Mutational analysis of a minibinder against a Lachnospiraceae phosphoesterase

The target is a Lachnospiraceae phosphoesterase, or possibly one domain of it: MKILVISDTHGRHGNFDKMLEREGQPDMLIHLGDVEEGEDYIRAVMECPVYMVAGNNDFWSDLPREAEVRIAGQKVMLTHGHAYYVSMGTERLALAASAGGAQAVFYGHTHRPIVEWNSGILVANPGSLSYPRQSDRRPSYIVIEAEKDGMLRPEIRYL

The starting minibinder has the sequence: DRLFERLMEALDELIANPPAAAASAGFSSGAARERQAQRYRHWLRRVQRLIERIEEYREKMRRQQ

This is the structural model for those sequences.
């Protein structure tokens, strides 16, 4: 099972298109917020289930602020992260995920890709396809290979 | 062209489902009316952006012929 995790596209589709050409159609797409006016295009292009949450720039949308998905039997929390002050660190986010019984939490907002484990919880951020903020400024996303053994194998990929 | 059909279906669905009017959905204040007006403007921007994407896709396909 192949999953693409993206965030912070800010209404731009160019690098989303490049990613999809490189990766092909996945079994699931997750968008962690600040999709802005790009929601309808992404939903139309994808041939799989799409899960999106609202970011701080999606205030007027009907997207949920948080969601849960199940991947390979694991509960995964989805949030943009701004409500958890993720720019200051991920400790609050990890505690919220743990309190909710999640084994992973995916977030965005910072435009910086991260894959880390906090007390057994996978905490992952795909970075931004449109406006990367890390020093190399390469657009980024996460590919997850989810196997039947229940293991999530996240990998940050760059365009 | 399967992607073009999906894009046109997405546009049709978006146009057919504007946000509900706040006044018709219940009591509203000046702040509530302004919030609903912003939701309507956001919906209009989504329609405009999707039309732009469809036009860009059609132009790209013509150049590849």

All structures and outcomes here are computed, so statements about binding reflect a model's assessment of the interface rather than any measurement.

The first candidate, L50M, ranks higher than the starting design. Position 50 lies in the binder's third helix, where methionine, like the leucine before it, rests against the target's Asp40 and Tyr41. Since the partners are unchanged, the gain may come from a flexible, unbranched side chain fitting more closely against the aromatic ring. This candidate becomes the current lead.

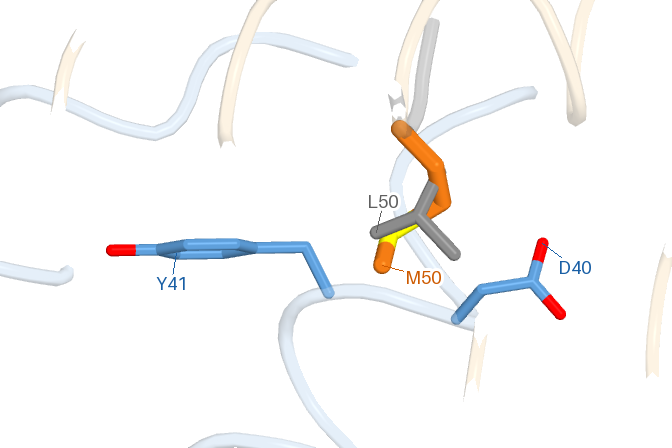
L50M beside the target's Asp40 and Tyr41, with the old side chain in gray, the new one in orange and target residues in blue. Dashes in these pictures mark polar contacts in a single prediction; the text follows the consensus of the predictions, so the two can differ.

R6W/L14K/R39L/R53F scores far below the current lead, and the model cannot place it reliably on the target. The mutations remove arginines that hydrogen-bond to the target: Arg6 to the backbone of Ala44 and Met46, and Arg53 to His13 and the Gly11 backbone. Arg39's salt bridge to the target's Asp62 is also forfeited, while lysine replaces the leucine lying against Asp40. Lost polar pairing is a plausible cause, though no single mutation can be blamed.

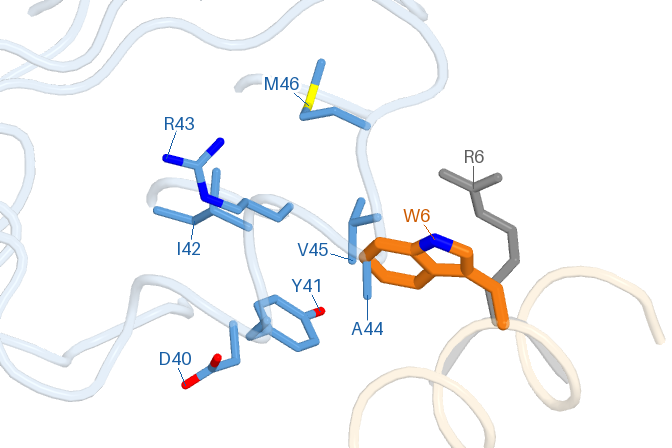
R6W overlaid on the earlier pose, with target residues Asp40 to Met46.

Predicted binding is much weaker for R2Y/Q38Y/H42F/R49F, which yields no dependable complex. In the lead, Gln38 and His42 touch the target's Trp60, Arg49 meets Glu37 and hydrogen-bonds to the Gly11 backbone, and Arg2 has no lasting partner. Aromatic rings might seem suited to a tryptophan, but together they may crowd the site, and Phe49 cannot supply arginine's hydrogen bond.

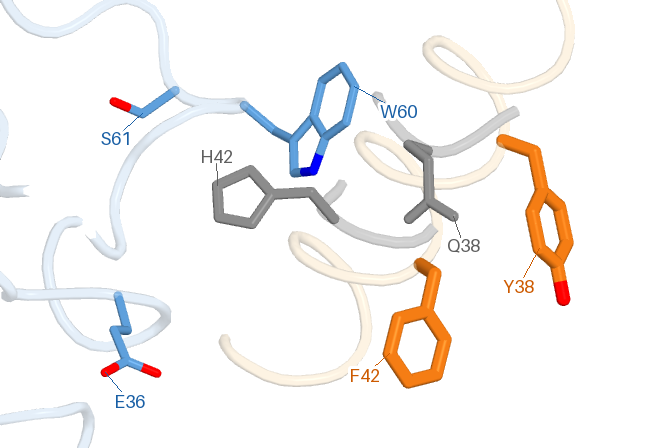
H42F and Q38Y overlaid on the earlier pose, near the target's Glu36, Trp60 and Ser61.

R39K/H42Y is predicted to diminish binding sharply, leaving the binder's placement uncertain. Both original residues lie against the target's Trp60, and Arg39 also pairs with Asp62. Lysine keeps the charge and tyrosine keeps a ring, so the old contacts offer little explanation for so large a drop.

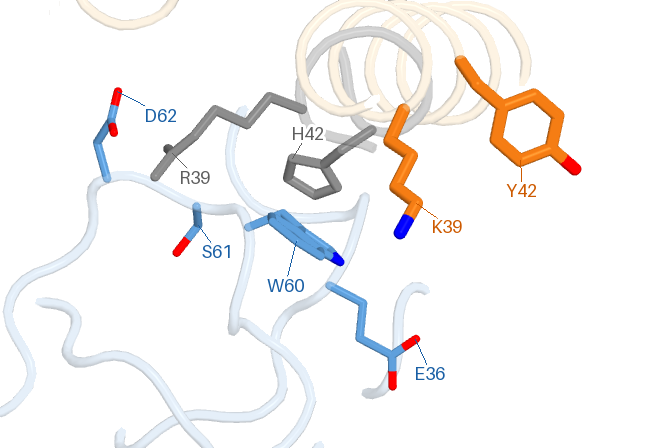
H42Y and R39K overlaid on the earlier pose, with the target's Glu36, Trp60, Ser61 and Asp62.

L3R/E9A/R39K/H42Y ranks higher and becomes the current lead. Tyr42 now lies against the target's Glu36, Trp60 and Ser61 and hydrogen-bonds to the Glu36 backbone. Lys39 stays on Trp60 without the Asp62 salt bridge, and Arg49 loses its bond to Gly11. In the first helix, Arg3 touches the target's Val45 as leucine did, and position 9 remains clear of the interface.

Because R39K/H42Y fares so poorly alone, the difference lies with L3R, E9A or both. They make the binder more positive, which may suit this acidic surface, but no new contact at either position confirms that reading.

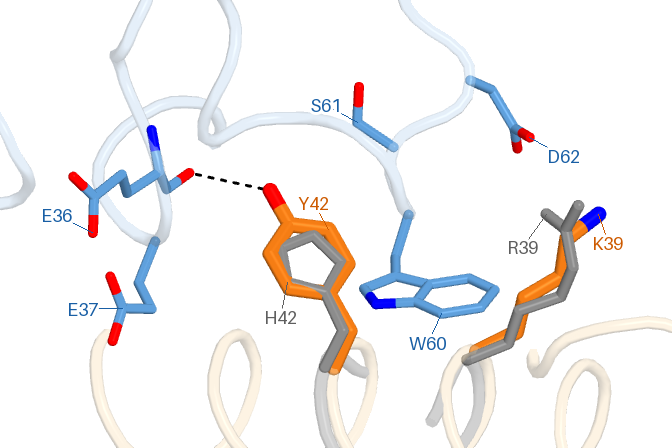
H42Y and R39K among the target's Glu36, Glu37, Trp60, Ser61 and Asp62.

Q38L/R46K is predicted to be very harmful, and no convincing arrangement of the two proteins emerges. Gln38 had rested on the target's Trp60, while Arg46 formed a salt bridge with Asp40. Lysine is shorter than arginine and lacks its broad hydrogen-bonding head, so it may pair less well, although the leucine could equally be responsible.

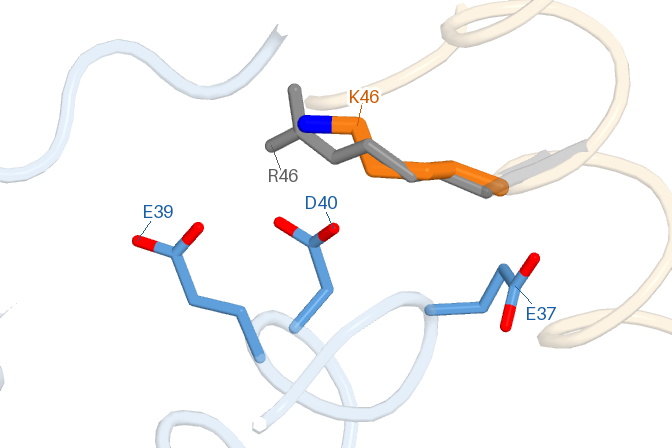
R46K near the target's Glu37, Glu39 and Asp40.

With R35M/M50H, predicted binding is weaker. Met35 preserves the contact Arg35 made with the target's Trp60, whereas His50 keeps Asp40 but loses Tyr41. A rigid, polar ring may cover that tyrosine less well than methionine does, though the loss of charge at position 35 may contribute too.

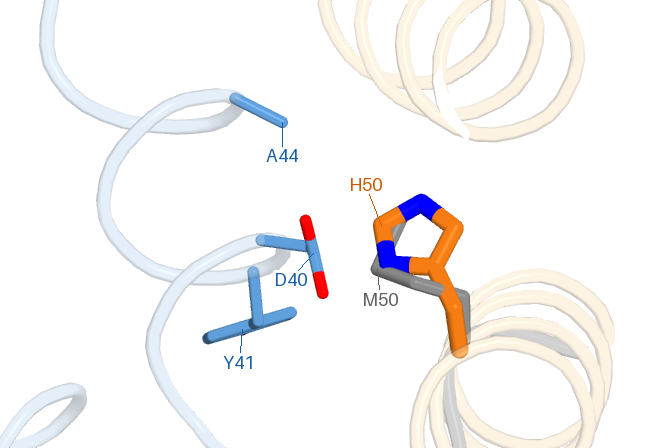
M50H with the target's Asp40, Tyr41 and Ala44.

M50R alone ranks far lower and has no well-defined bound position. Arginine might be expected to pair with the target's Asp40, but it replaces a methionine that also covers Tyr41. Taken with the leucine and histidine variants, this suggests that position 50 needs a nonpolar side chain, even beside an acidic residue.

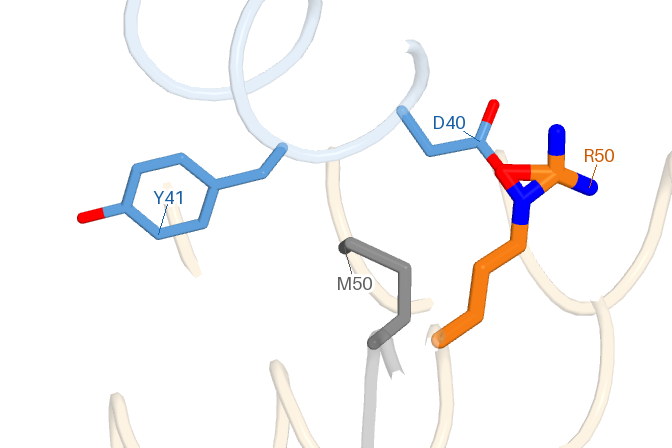
M50R next to the target's Asp40 and Tyr41.

R3H/L7N/L14Q/E56I falls well below the current lead, with no trustworthy docking. Arg3, Leu7 and Leu14 line the first helix and meet the target's Val45, Tyr41 and Asp40, respectively, while Glu56 hydrogen-bonds to His13. Making both leucines polar probably weakens that helix's packing, and isoleucine cannot accept a side-chain hydrogen bond, but these effects cannot be separated.

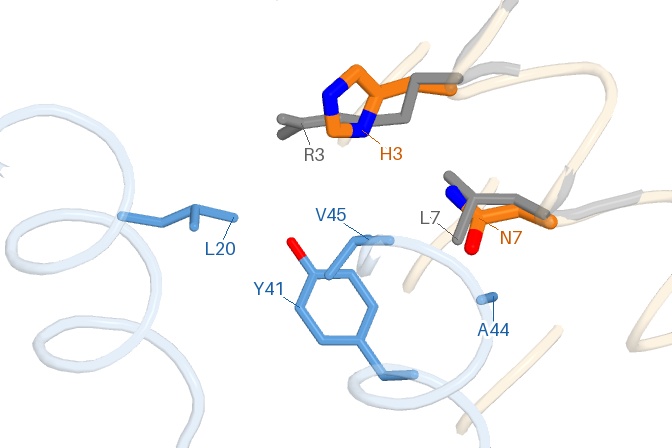
R3H and L7N overlaid on the earlier pose, with the target's Leu20, Tyr41, Ala44 and Val45.

Predicted binding also drops steeply with R2S/R3W/L7I/E56Y. Trp3 and Ile7 each touch both Tyr41 and Val45 on the target, broadening the nonpolar contact, while Ser2 gives up a marginal contact with Glu47. Tyr56 loses the hydrogen bond to His13, and the binder's Arg53 loses its bond to the Gly11 backbone, which Arg49 takes up. The added packing apparently does not offset the altered hydrogen bonds or the reduced charge on the first helix.

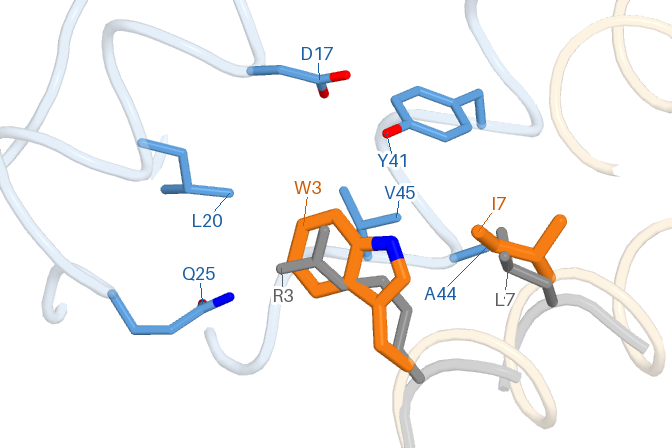
L7I and R3W with nearby target residues, including Leu20, Tyr41, Ala44 and Val45.

R3L/R53Q scores far lower, and its complex is too uncertain to interpret. Arg53 had lain against the target's His13 and Tyr41 and hydrogen-bonded to His13 and Gly11, a span the shorter glutamine may not cover. However, restoring leucine opposite Val45 also undoes part of the pair that rescued R39K/H42Y, so either mutation could account for the result.

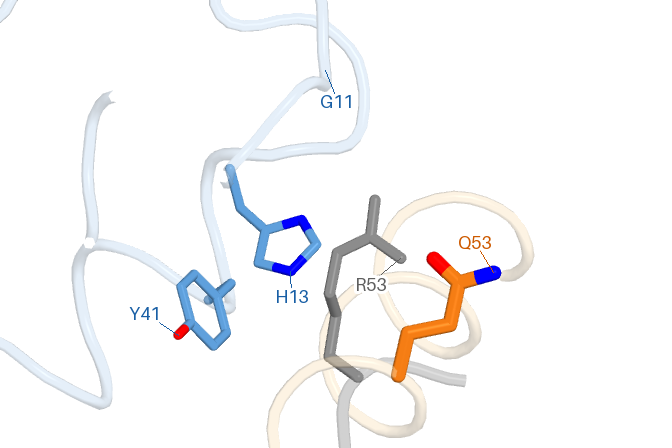
R53Q overlaid on the earlier pose, with the target's Gly11, His13 and Tyr41.

R3N/Q38N/R49L/R53F is predicted to reduce binding greatly and gives no reliable placement. It shortens the side chains facing the target's Val45 and Trp60, puts leucine opposite Glu37, and removes Arg53's hydrogen bonds to Gly11 and His13. Shedding so much positive charge is probably unfavorable against an acidic surface.

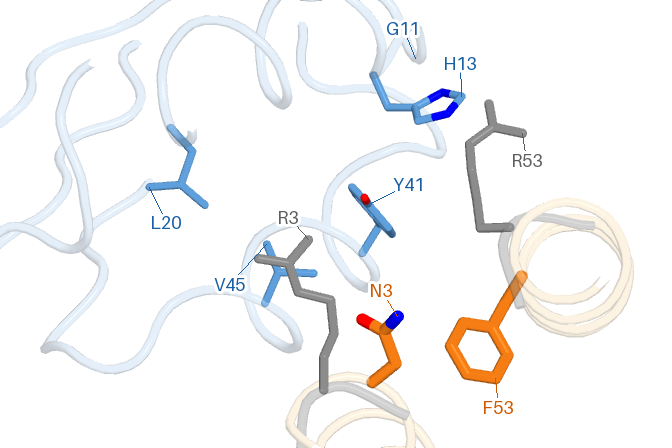
R53F and R3N overlaid on the earlier pose, with the target's Gly11, His13, Leu20, Tyr41 and Val45.

The single mutation L14F ranks far lower, with the binder no longer settling in a credible position. Leu14 sits against the target's Asp40. Phenylalanine is also hydrophobic, so the likely difficulty is its bulk and flat shape, either at the interface or within the binder's own fold.

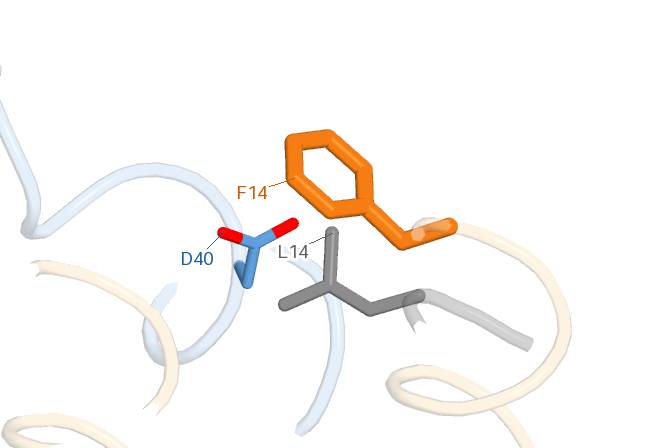
L14F overlaid on the earlier pose, beside the target's Asp40.

For L7Y/L14V/R49K/E56R, predicted binding is much weaker. Tyr7 extends from the target's Tyr41 to Asp40 and Ala44, and Lys49 stays on Glu37, but Val14 only grazes Asp40 and Arg56 loses His13. Elsewhere, the binder's Arg53 trades its Gly11 bond for a salt bridge with Asp17 and a hydrogen bond to Tyr41. Met50 leaves Tyr41 and Tyr42 leaves Glu36, suggesting that the third helix shifts to a poorer fit despite the new contacts.

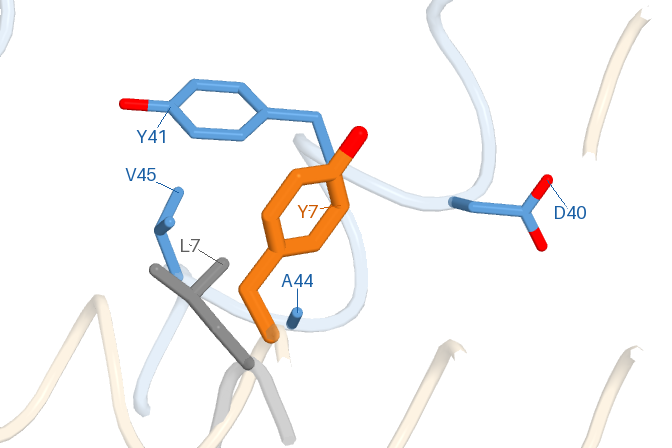
L7Y with the target's Asp40, Tyr41, Ala44 and Val45.

R46M by itself is predicted to be severely harmful, and no bound arrangement is well supported. Methionine keeps a long side chain but cannot form Arg46's salt bridge with the target's Asp40. This isolates the importance of the arginine and is consistent with the earlier candidate containing R46K, in which keeping a positive charge there was not enough.

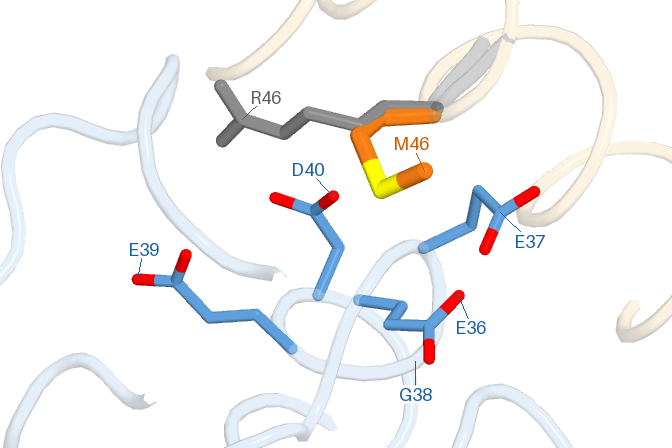
R46M overlaid on the earlier pose, with target residues Glu36 to Asp40.

R2V is predicted to be harmless, scoring about level with the current lead. Arg2 only brushes the target's Glu47, and valine has no lasting partner, although the binder's Tyr42 and Arg46 gain contact with Glu37. This peripheral position evidently tolerates losing its charge, but the mutation is not carried forward.

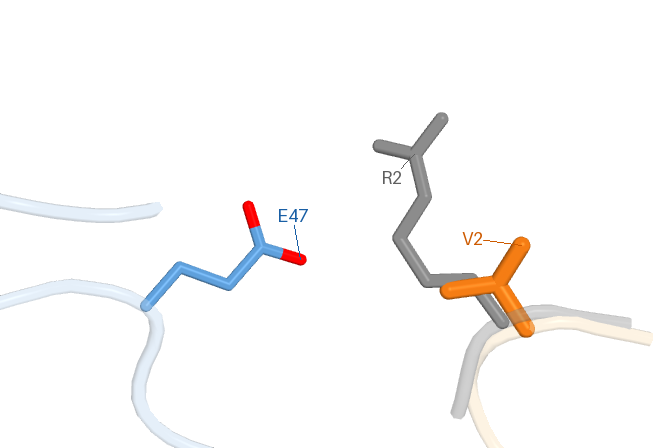
R2V near the target's Glu47.

F4Y/Q38H is predicted to boost binding and becomes the current lead. His38 lies on the target's Trp60 as glutamine did, perhaps offering a better ring-to-ring fit, while position 4 has no stable target contact before or after. Nearby, the binder's Lys39 gains a salt bridge with Asp62, and Tyr42 moves from Glu36 to touch Glu37 and hydrogen-bond to Glu39. These adjustments may explain the improvement, but neither mutation can be credited alone.

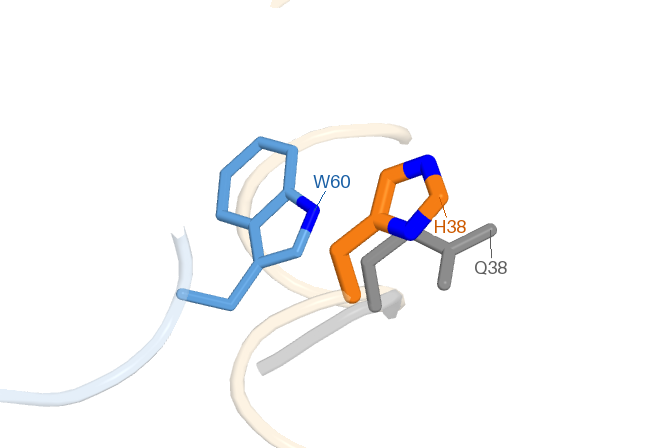
Q38H beside the target's Trp60.

This lead is the best design overall. It carries L3R/F4Y/E9A/Q38H/R39K/H42Y/L50M, ranks far above the starting design and has a confidently modelled interface.

Its sequence is: DRRYERLMAALDELIANPPAAAASAGFSSGAARERQAHKYRYWLRRVQRMIERIEEYREKMRRQQ

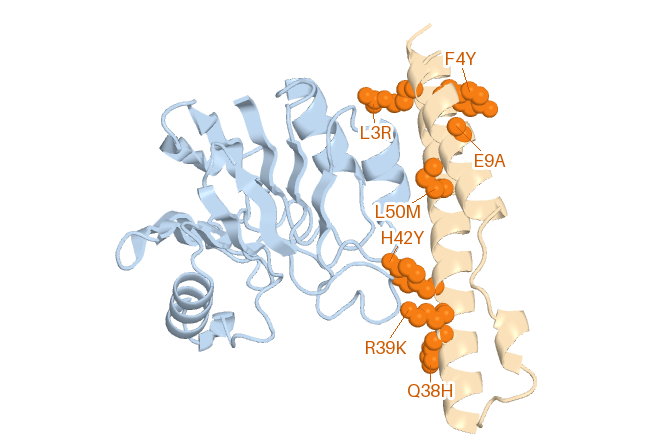
The whole final complex, with the target in pale blue, the binder in pale orange and side chains that differ from the start as orange spheres.

The predictions favor a binder whose third helix presents basic side chains to the target's acidic residues. Arg46, paired with Glu39 and Asp40 in the final design, has the clearest support. Arg45 and Arg49 pair with Glu37, Lys39 with Asp62 and Lys60 with Glu21, though none is tested in isolation. Arg53 and Glu56 supply hydrogen bonds at the target's Gly11 and His13, and every candidate altering either ranks far lower, always in company with other mutations. The target's Trp60 is met by Arg35, His38 and Tyr42, with the tyrosine favored only alongside L3R/E9A.

At the target's Asp40 and Tyr41, the predictions favor moderately sized nonpolar side chains: methionine at binder position 50 and leucine at 7 and 14. Arg3 lies against the target's Val45, and Arg6 bonds to the Ala44 backbone. The changes to avoid are a charge at position 50, a bulky ring at 14 and the loss of arginine at 46. Broad replacement of polar contacts with hydrophobic ones is also disfavored, and additional contacts do not by themselves bring stronger predicted binding.